The antibody Fv described here covered a largely helical patch on its target, a response regulatory domain-containing protein. One helix presented exposed phenylalanine, tryptophan and leucine side chains among polar and acidic neighbors, and the patch continued over a loop to the start of a strand. Every complex of target and binder was modeled, so structures and binding outcomes alike were predictions rather than measurements.

Target sequence: MTQKHSKLRVLVAGPPHVQAEFQRQVADLHAAFLFVCRTSDLSQLVRNQELVHVVVLPAALQKVGWWGLWNEICLLNPRPALLVYTHTASFQLWSSVLESGGYDVIVEPFTDEELQGAVLRAARSLEDESQDEFRDFLDE

Starting design: VH: EVQLVESGGGLVQPGGSLRLSCAASGYTFSDSSYHWVRQAPGKGLEWIGGIYPKNGKTIFSPKFKGRFTISADTSKNTAYLQMNSLRAEDTAVYYCARLAVDSAFGYWGQGTLVTVSS VL: DIQMTQSPSSLSASVGDRVTITCRASSSDVDIRVHWYQQKPGKAPKLLIYSASNLQSGVPSRFSGSRSGTDFTLTISSLQPEDFATYYCQQTLNTVTFGQGTKVEIK

The two are predicted to dock like this:
């Protein structure tokens, strides 16, 4: 059975103020958001094989580092694009995220409009066989 | 295999500008970050900054932030260092390096000499 | 910014000697990553040791690295004539900083 036009699906892990900022800035993309604030909820989404195109992780959630969360999320197929956010930029975080196949690191406090751009660029970075699906996400 | 070739060095007058290039040979140019390190004559190594070409993001040493510009062109597998308002203390060999495991600088070019002198 | 204080600034040793070079980090962060490089005159640096103790491929086994607290050590177990060079430590945690270098001279 062929699905009709799919929305961009964005998983955002973190506290309510981060969730609200993503929803506010990314609203014009008509994205379907998956919001979690606990690692157990993230794990449940992975076990359910939820479709996720872009995942947004804090540097740590409930004392679990982003790397551990990302290793679990990589069990999803297809694998989503990764954005990590943090209060303090560091060379090790930046290099580690990018070398693990992540797309970008974003530093709080977020500036106006930067989150929509980051989500769009991350979605566009996905592999060739997914590109036609993702063109519809870009809100031509 | 992986090779990095710097170019664009030379003699320039104080106040002048110069753009250095780091041409990478490798299928995976956009999958790593590229960094500029300089070494003044008789001095130690000094990291300037780097770029991740996939997304264009840069990171700089606090000393150089706002002073030089780093860019990349993924279609040419090349990273760039733009230097403006050059001074005598900018005289150095400029190296390009690529990250390896655990953020170590595992691959280096042979360097290009910049001399700033009247 | 994490400072790397490298000692000694220079040393002279004979072929066969055990040589030890130390870098002290200004931070006790357990996540700090320290790497070691060899540079010969007129050449680019060459990675020897990454993440304190891991030997880079192609580097002779007489080179080793270790960490104790904020002190990072490069050891050459039996100095060879080709080991005449300057050695640098480097940290890559918050930014990238190099130690001042240690020049090793062979008597």
């Amino acid at each position: 059975m062929t699905q009709k036009h799919s929305k961009l699906r964005v998983l955002v892990a973190g506290p309510p103020h981060v969730q609200a900022e993503f929803q506010r800035q990314v609203a014009d993309l008509h994205a379907a958001f998956l919001f979690v604030c606990r690692t157990s909820d993230l794990s449940q989404l992975v076990r359910n094989q939820e479709l996720v195109h872009v995942v947004v992780l804090p540097a740590a959630l409930q004392k679990v580092g982003w790397w551990g969360l990302w290793n679990e999320i990589c069990l999803l197929n297809p694998r989503p694009a990764l954005l990590v956010y943090t209060h303090t930029a560091s060379f090790q975080l930046w290099s580690s995220v990018l070398e693990s196949g992540g797309y970008d690191v974003i530093v709080e406090p977020f500036t106006d409009e930067e989150l929509q751009g980051a989500v769009l660029r991350a979605a566009r970075s996905l592999e060739d066989e997914s590109q036609d699906e993702f063109r519809d996400f870009l809100d031509e | 295999e992986v090779q990095l070739v710097e170019s664009g060095g030379g003699l320039v007058q104080p106040g002048g500008s110069l753009r250095l290039s780091c041409a990478a040979s490798g299928y995976t140019f956009s999958d790593s970050s590229y960094h500029w390190v300089r070494q003044a004559p008789g001095k130690g190594l000094e990291w300037i900054g780097g770029i991740y070409p996939k997304n264009g993001k840069t990171i700089f040493s606090p000393k150089f932030k706002g002073r030089f510009t780093i860019s990349a062109d993924t279609s040419k597998n090349t990273a760039y260092l733009q230097m403006n308002s050059l001074r005598a203390e900018d005289t150095a060999v400029y190296y390009c390096a690529r990250l390896a495991v655990d953020s170590a600088f595992g691959y280096w070019g042979q360097g290009t000499l910049v001399t700033v002198s009247s | 910014d994490i400072q790397m204080t490298q000692s000694p600034s220079s040393l002279s040793a004979s072929v066969g000697d055990r040589v030890t070079i130390t870098c002290r980090a200004s931070s006790s962060d357990v996540d700090i990553r320290v790497h070691w490089y060899q540079q010969k005159p007129g050449k680019a640096p060459k990675l020897l040791i990454y993440s304190a103790s891991n030997l880079q491929s192609g580097v002779p086994s007489r080179f080793s690295g270790s960490r104790s607290g904020t002190d990072f050590t490069l050891t050459i177990s039996s100095l060879q004539p080709e080991d005449f060079a300057t050695y640098y430590c480097q940290q890559t945690l918050n930014t990238v900083t190099f130690g001042q270098g240690t020049k090793v001279e062979i008597k």

Binder residues are marked HC for the heavy chain or LC for the light chain, and numbering is sequential along each chain. At the start, target Phe91 sat between the two chains, surrounded by HC His35, Trp47, Ile59, Leu99, Ser103 and Phe105 and by LC Thr92 and Val96. Target Trp94 lay against HC Ser33, His35, Tyr52 and Ile59. The backbone of CDR-L3 hydrogen-bonded to the backbone of target Phe91 and Gln92, while CDR-H2 reached target Tyr103 and Asp104. Each design was made from the running best, initially this starting design, and compared with it.

Design 1 combined HC Y52S with LC N94S, and predicted binding was reduced. HC Tyr52 in CDR-H2 had rested on target Trp94 and Leu98, and LC Asn94 in CDR-L3 had made a backbone hydrogen bond with target Phe91. The variant could not be placed reliably, so its contacts were unknown. Losing an aromatic ring over a hydrophobic surface was a plausible cause, but the two substitutions were not separated.

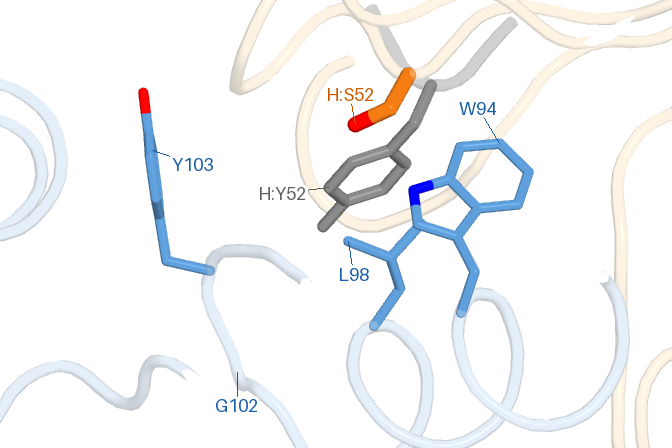
HC Y52S is shown near target Trp94, Leu98 and Tyr103, with the old side chain in gray, the new one in orange and target residues in blue. The close-ups each come from a single predicted structure, whose polar contacts are dashed; the text counts only contacts that most of the models share.

With HC K54W and K57T, both in CDR-H2, design 2 had reduced predicted binding. HC Lys54 had made no steady contact, whereas HC Lys57 had lain against target Asp104. No dependable pose emerged. Removing positive charge beside an acidic residue may have hurt, as may adding a bulky tryptophan.

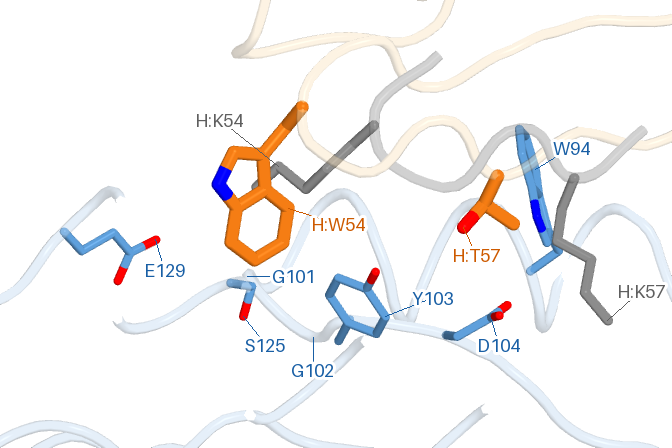
HC K54W and K57T are shown with target Tyr103, Asp104 and Glu129.

Design 3 carried LC V96L alone, which reduced predicted binding. LC Val96 in CDR-L3 had formed part of the wall around target Phe91. Leucine is also hydrophobic but reaches farther and branches differently, so it may have crowded the ring, although the modeled complex was too uncertain to show this.

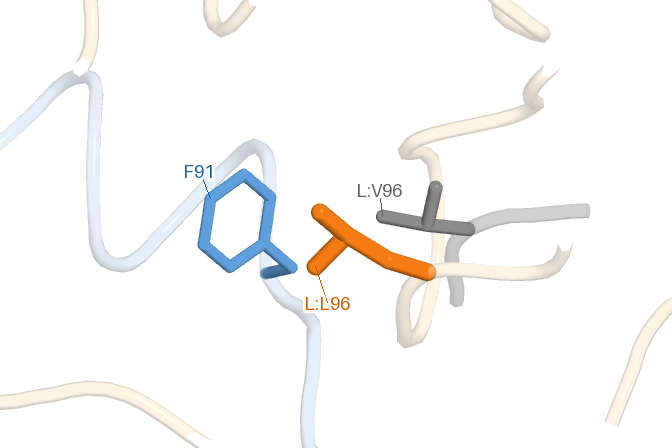
LC V96L is shown beside target Phe91.

HC S33L and Y52F went into design 4, where predicted binding was greatly reduced. HC Ser33 in CDR-H1 and HC Tyr52 had both touched target Trp94, and the tyrosine had also covered target Leu98. The new contacts could not be read with confidence. Leucine might have been too large for the space that serine occupied, but the pair did not isolate its effect.

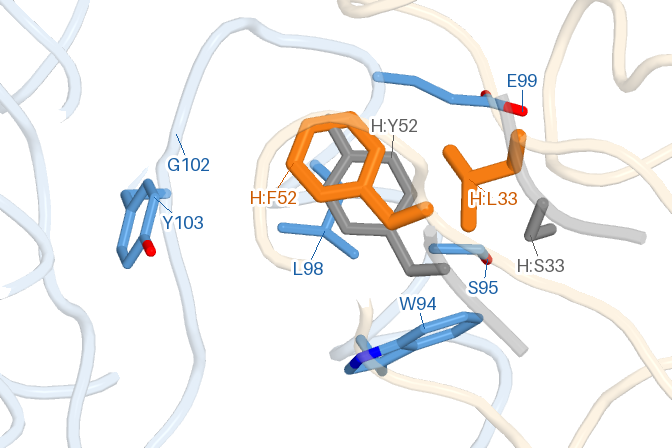
HC S33L and Y52F are shown with target Trp94, Leu98 and Glu99.

In design 5, HC L99T sharply reduced predicted binding. This CDR-H3 leucine had contacted both Phe91 and Glu99 of the target, and the variant had no trustworthy pose. The shorter, more polar threonine probably supplied too little hydrophobic bulk at the center of the site.

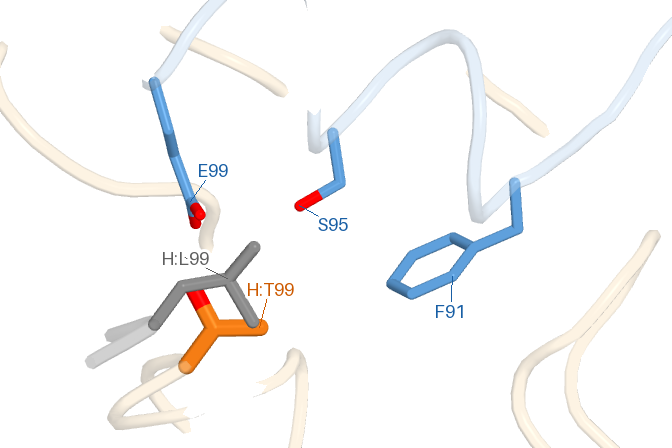
HC L99T is shown with target Phe91, Ser95 and Glu99.

Design 6 introduced HC S103D in CDR-H3, and predicted binding was greatly improved. The serine had simply touched target Phe91. Aspartate kept that contact and added a hydrogen bond to target Ser95, though it also brought its negative charge near target Glu99. The gain belonged to this one substitution, but it could have come from the polar contact or from a change in the loop's preferred shape. Design 6 became the running best.

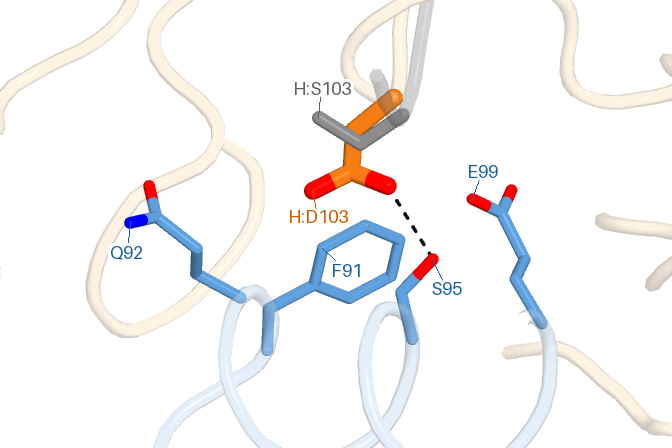
HC S103D is shown with target Phe91, Gln92, Ser95 and Glu99.

Design 7 brought together HC S30R, HC D102E and LC R33Y, and predicted binding was reduced by a wide margin. Neither HC position, in CDR-H1 and CDR-H3 respectively, held a steady contact before or after. In CDR-L1, tyrosine lay against target Gln92 as arginine had. Elsewhere, HC Asp103 gained contact with target Gln92 while LC Leu93 stopped packing against it, and HC His35 came away from target Trp94. These shifts suggested a less favorable seating of the Fv, which could not be traced to any one substitution.

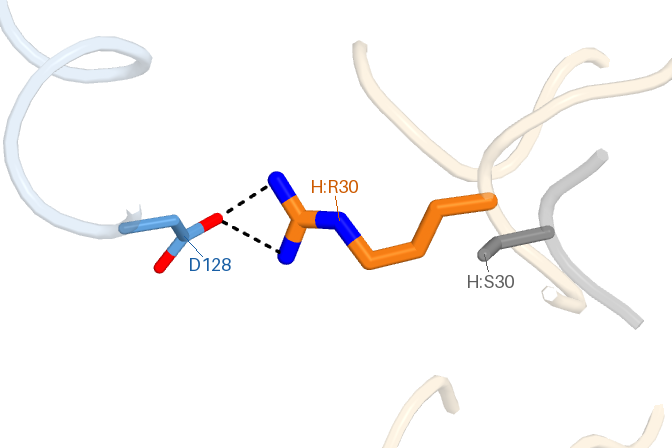
HC S30R is shown with target Asp128.

For design 8, with HC Y52F and L99I, predicted binding was greatly reduced. In the running best, HC Tyr52 had hydrogen-bonded to the backbone of target Leu98. Phenylalanine lost that bond while touching target Trp94, Ser95 and Leu98, and HC Ile99 kept the contact with target Phe91. HC Lys54 and Asn55 picked up contacts at target Tyr103 and Asp104, respectively. However, HC Ser33 and His35 lost target Trp94, and HC Trp47 lost target Phe91. Gains at the rim apparently did not make up for looser packing around the central aromatics.

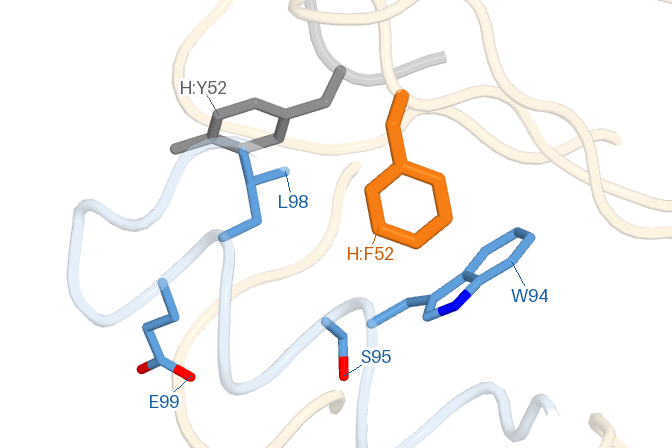
HC Y52F is shown with target Trp94, Ser95, Leu98 and Glu99.

HC S33P and T58G, paired in design 9, strongly reduced predicted binding. HC Ser33 had sat against target Trp94, which HC Thr58 in CDR-H2 had only grazed. The variant's placement was unresolved. Proline removes a backbone NH and restricts the chain, while glycine loosens it, so either could have disturbed the loops around the tryptophan.

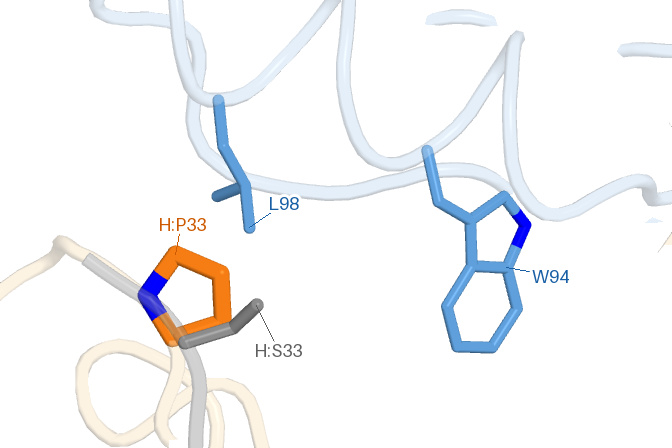
HC S33P is shown with target Trp94 and Leu98.

Design 10 carried LC R33Q and T92Y, and its predicted binding was much reduced. LC Arg33 had contacted target Gln92, and LC Thr92 in CDR-L3 had bordered target Phe91. A tyrosine there could have overfilled the pocket, but with two substitutions and no reliable pose this remained a guess.

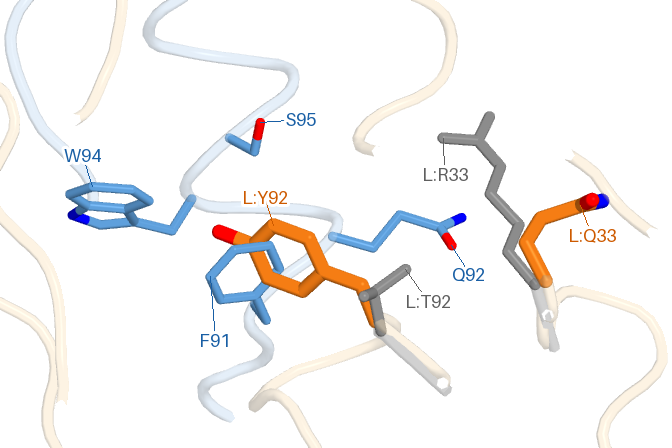
LC R33Q and T92Y are laid onto the earlier design's pose, near target Phe91, Gln92, Trp94 and Ser95.

Design 11 combined HC S33T, HC Y52F and LC R33Y, and predicted binding was improved. HC Thr33 kept the contact with target Trp94, extended to target Leu98, and hydrogen-bonded to target Glu99 through both backbone and side chain. Threonine adds a methyl group while retaining a hydroxyl, which seemed to suit this boundary between hydrophobic and acidic surface. HC Phe52 stayed on target Leu98 but lost the tyrosine's hydrogen bond and its contact with target Trp94. LC Tyr33 took over the contact with target Gln92.

Nearby, HC Lys54, Leu99 and Asp103 gained contacts with target Tyr103, Glu99 and Gln92, respectively. Packing was lost between HC Lys57 and target Asp104 and between LC Leu93 and target Gln92. HC Y52F and LC R33Y had both appeared in poorer designs, a reminder that a losing combination need not rule out each of its members. All three substitutions were carried forward in the new running best.

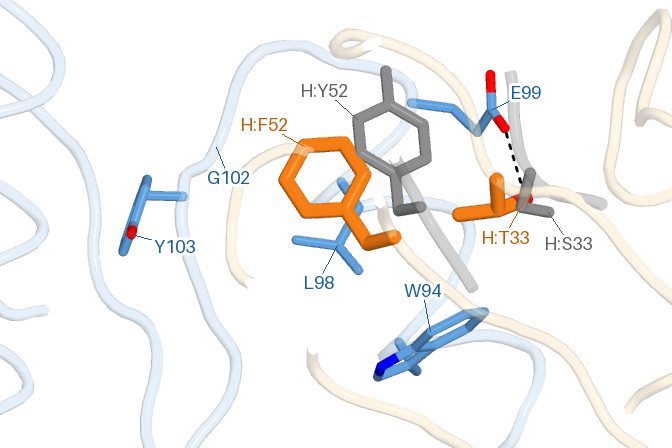
HC S33T and Y52F are shown with target Trp94, Leu98, Glu99 and Tyr103.

The reversion HC F52Y in design 12 reduced predicted binding. Either ring rested on target Leu98, so the contacts did not explain the difference. The comparison did isolate a preference for phenylalanine in this background. One possibility was that the restored hydroxyl, which did not recover its hydrogen bond to the target, was costly to bury.

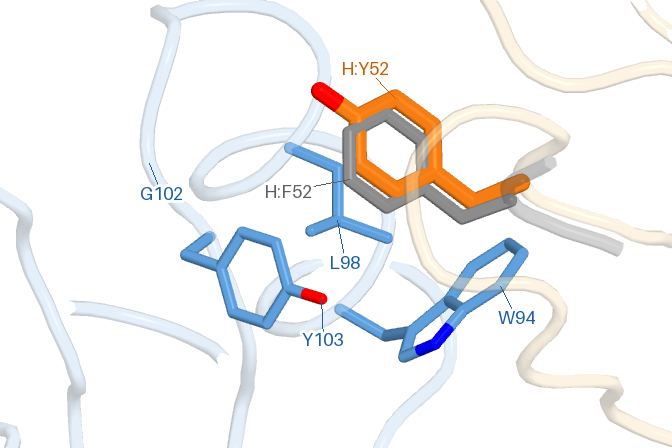
HC F52Y is shown with target Trp94, Leu98, Gly102 and Tyr103.

With HC L99I and D103N in design 13, predicted binding was improved. HC Ile99 retained the contact with target Glu99. HC Asn103 kept the packing on target Gln92 and the hydrogen bond to target Ser95, and added a bond to target Ser96. Neither new residue packed against target Phe91. At the rim, HC Lys54 formed a salt bridge with target Glu129, which also came near the like charge of HC Asp31. A neutral amide that both donates and accepts hydrogen bonds may have suited this polar, acidic helix, although its share could not be separated from that of isoleucine. Both substitutions passed into the running best.

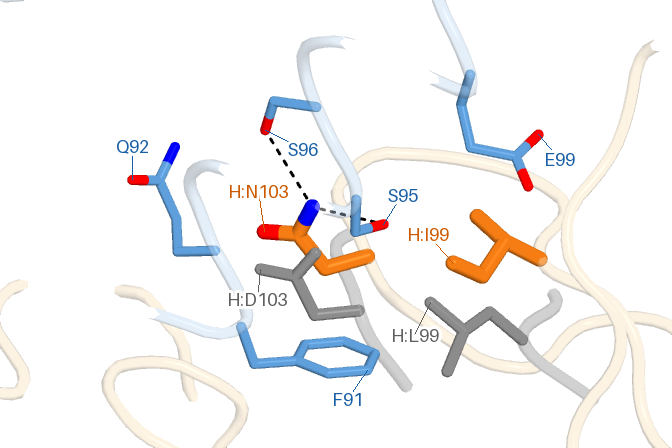
HC L99I and D103N are shown with target Phe91, Gln92, Ser95, Ser96 and Glu99.

Design 14 contained HC S32M, HC K57N and LC N94M, which together greatly reduced predicted binding. HC Ser32 in CDR-H1 had only brushed target Glu99. HC Lys57 had by now formed a salt bridge with target Asp104, despite the nearby positive charge of target Arg121, and LC Asn94 had bonded to target Phe91 through the backbone. No convincing complex was obtained. Asparagine could not have kept the salt bridge, and the methionines may also have altered their loops.

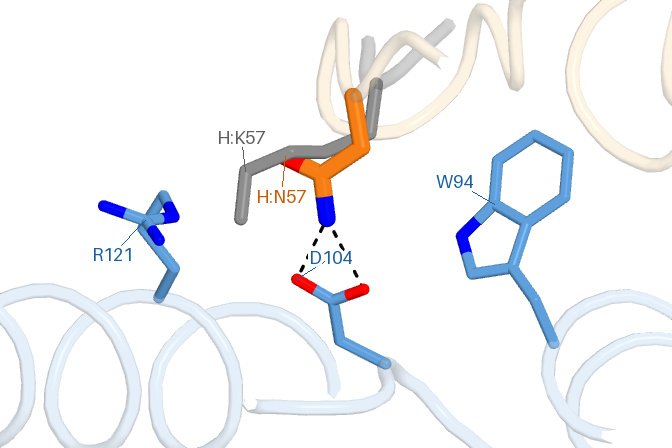
HC K57N is shown with target Trp94, Asp104 and Arg121.

HC I51L, K54E and I59Q changed CDR-H2 in design 15, and predicted binding was sharply reduced. HC Ile51 had made marginal contact with target Trp94. HC Lys54 had lain on target Tyr103 and paired with target Glu129, and HC Ile59 had spanned target Phe91 and Trp94. The new pose was uncertain, but reversing a charge opposite a glutamate and placing a polar amide against aromatic rings were both plausible penalties.

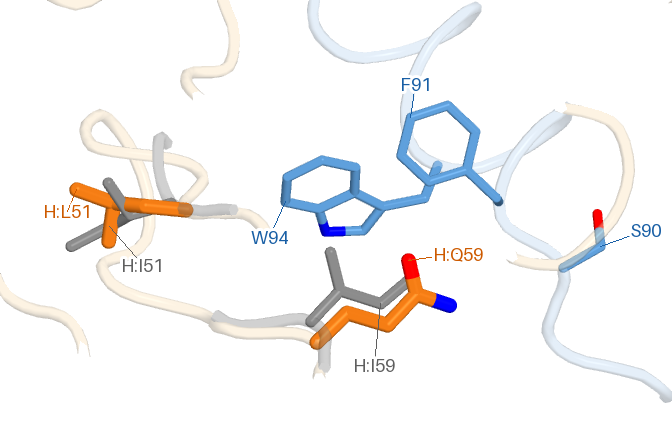
HC I51L and I59Q are laid onto the earlier design's pose, near target Ser90, Phe91 and Trp94.

In design 16, HC N103P left predicted binding essentially unchanged. Proline touched target Phe91 in place of target Gln92 and gave up the hydrogen bonds to target Ser95 and Ser96. HC Asp31 also no longer sat close to target Glu129. Those hydrogen bonds therefore appeared replaceable, perhaps by nonpolar packing, a stiffer loop or relief of charge repulsion. The running best kept asparagine.

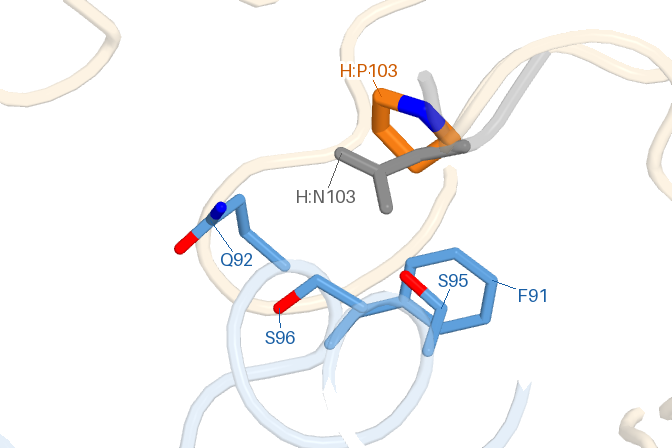
HC N103P is shown with target Phe91, Gln92, Ser95 and Ser96.

Design 13 was the best overall, with a confidently modeled interface and predicted binding greatly improved over the start. It differed from the starting design by HC S33T, Y52F, L99I and S103N and by LC R33Y.

Final design: VH: EVQLVESGGGLVQPGGSLRLSCAASGYTFSDSTYHWVRQAPGKGLEWIGGIFPKNGKTIFSPKFKGRFTISADTSKNTAYLQMNSLRAEDTAVYYCARIAVDNAFGYWGQGTLVTVSS VL: DIQMTQSPSSLSASVGDRVTITCRASSSDVDIYVHWYQQKPGKAPKLLIYSASNLQSGVPSRFSGSRSGTDFTLTISSLQPEDFATYYCQQTLNTVTFGQGTKVEIK

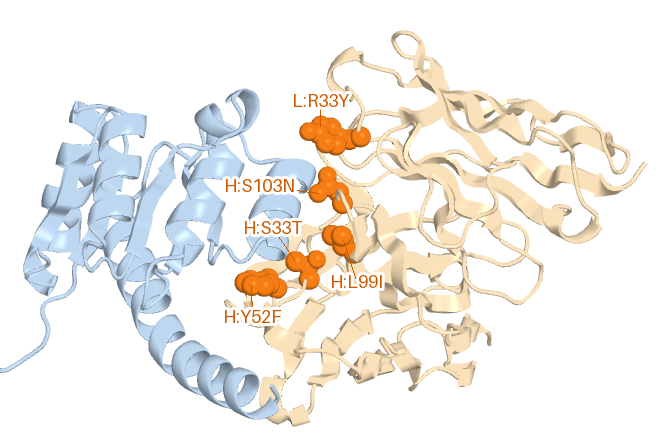
The whole final complex is shown with the target in pale blue, the binder in pale orange and the side chains that differ from the start as orange spheres.

Taken together, the predictions favored a binder that closely enclosed target Phe91 and Trp94. HC His35, Trp47, Ile59 and Phe105 and LC Thr92 and Val96 provided that enclosure, while the CDR-L3 backbone bonded to target Phe91 and Gln92 and LC Tyr33 covered the glutamine. The best combination had a small hydroxyl-bearing threonine at HC 33 facing target Glu99, phenylalanine at HC 52 over target Leu98, and a branched hydrophobic residue at HC 99. At HC 103, aspartate far outdid serine, and asparagine and proline did about equally well in the final background. All three are common in turns, so loop shape may have mattered as much as hydrogen bonding. Lysines at HC 54 and 57 complemented target Glu129 and Asp104 at the rim.

Single substitutions showed that the predictions disfavored the longer leucine at LC 96, the polar threonine at HC 99 and, alongside HC Thr33, tyrosine at HC 52. On the weaker evidence of combined substitutions, they also argued against leucine or proline at HC 33, loss of the ring at HC 52, a bulky aromatic at LC 92, a polar residue at HC 59 and removal of the rim lysines.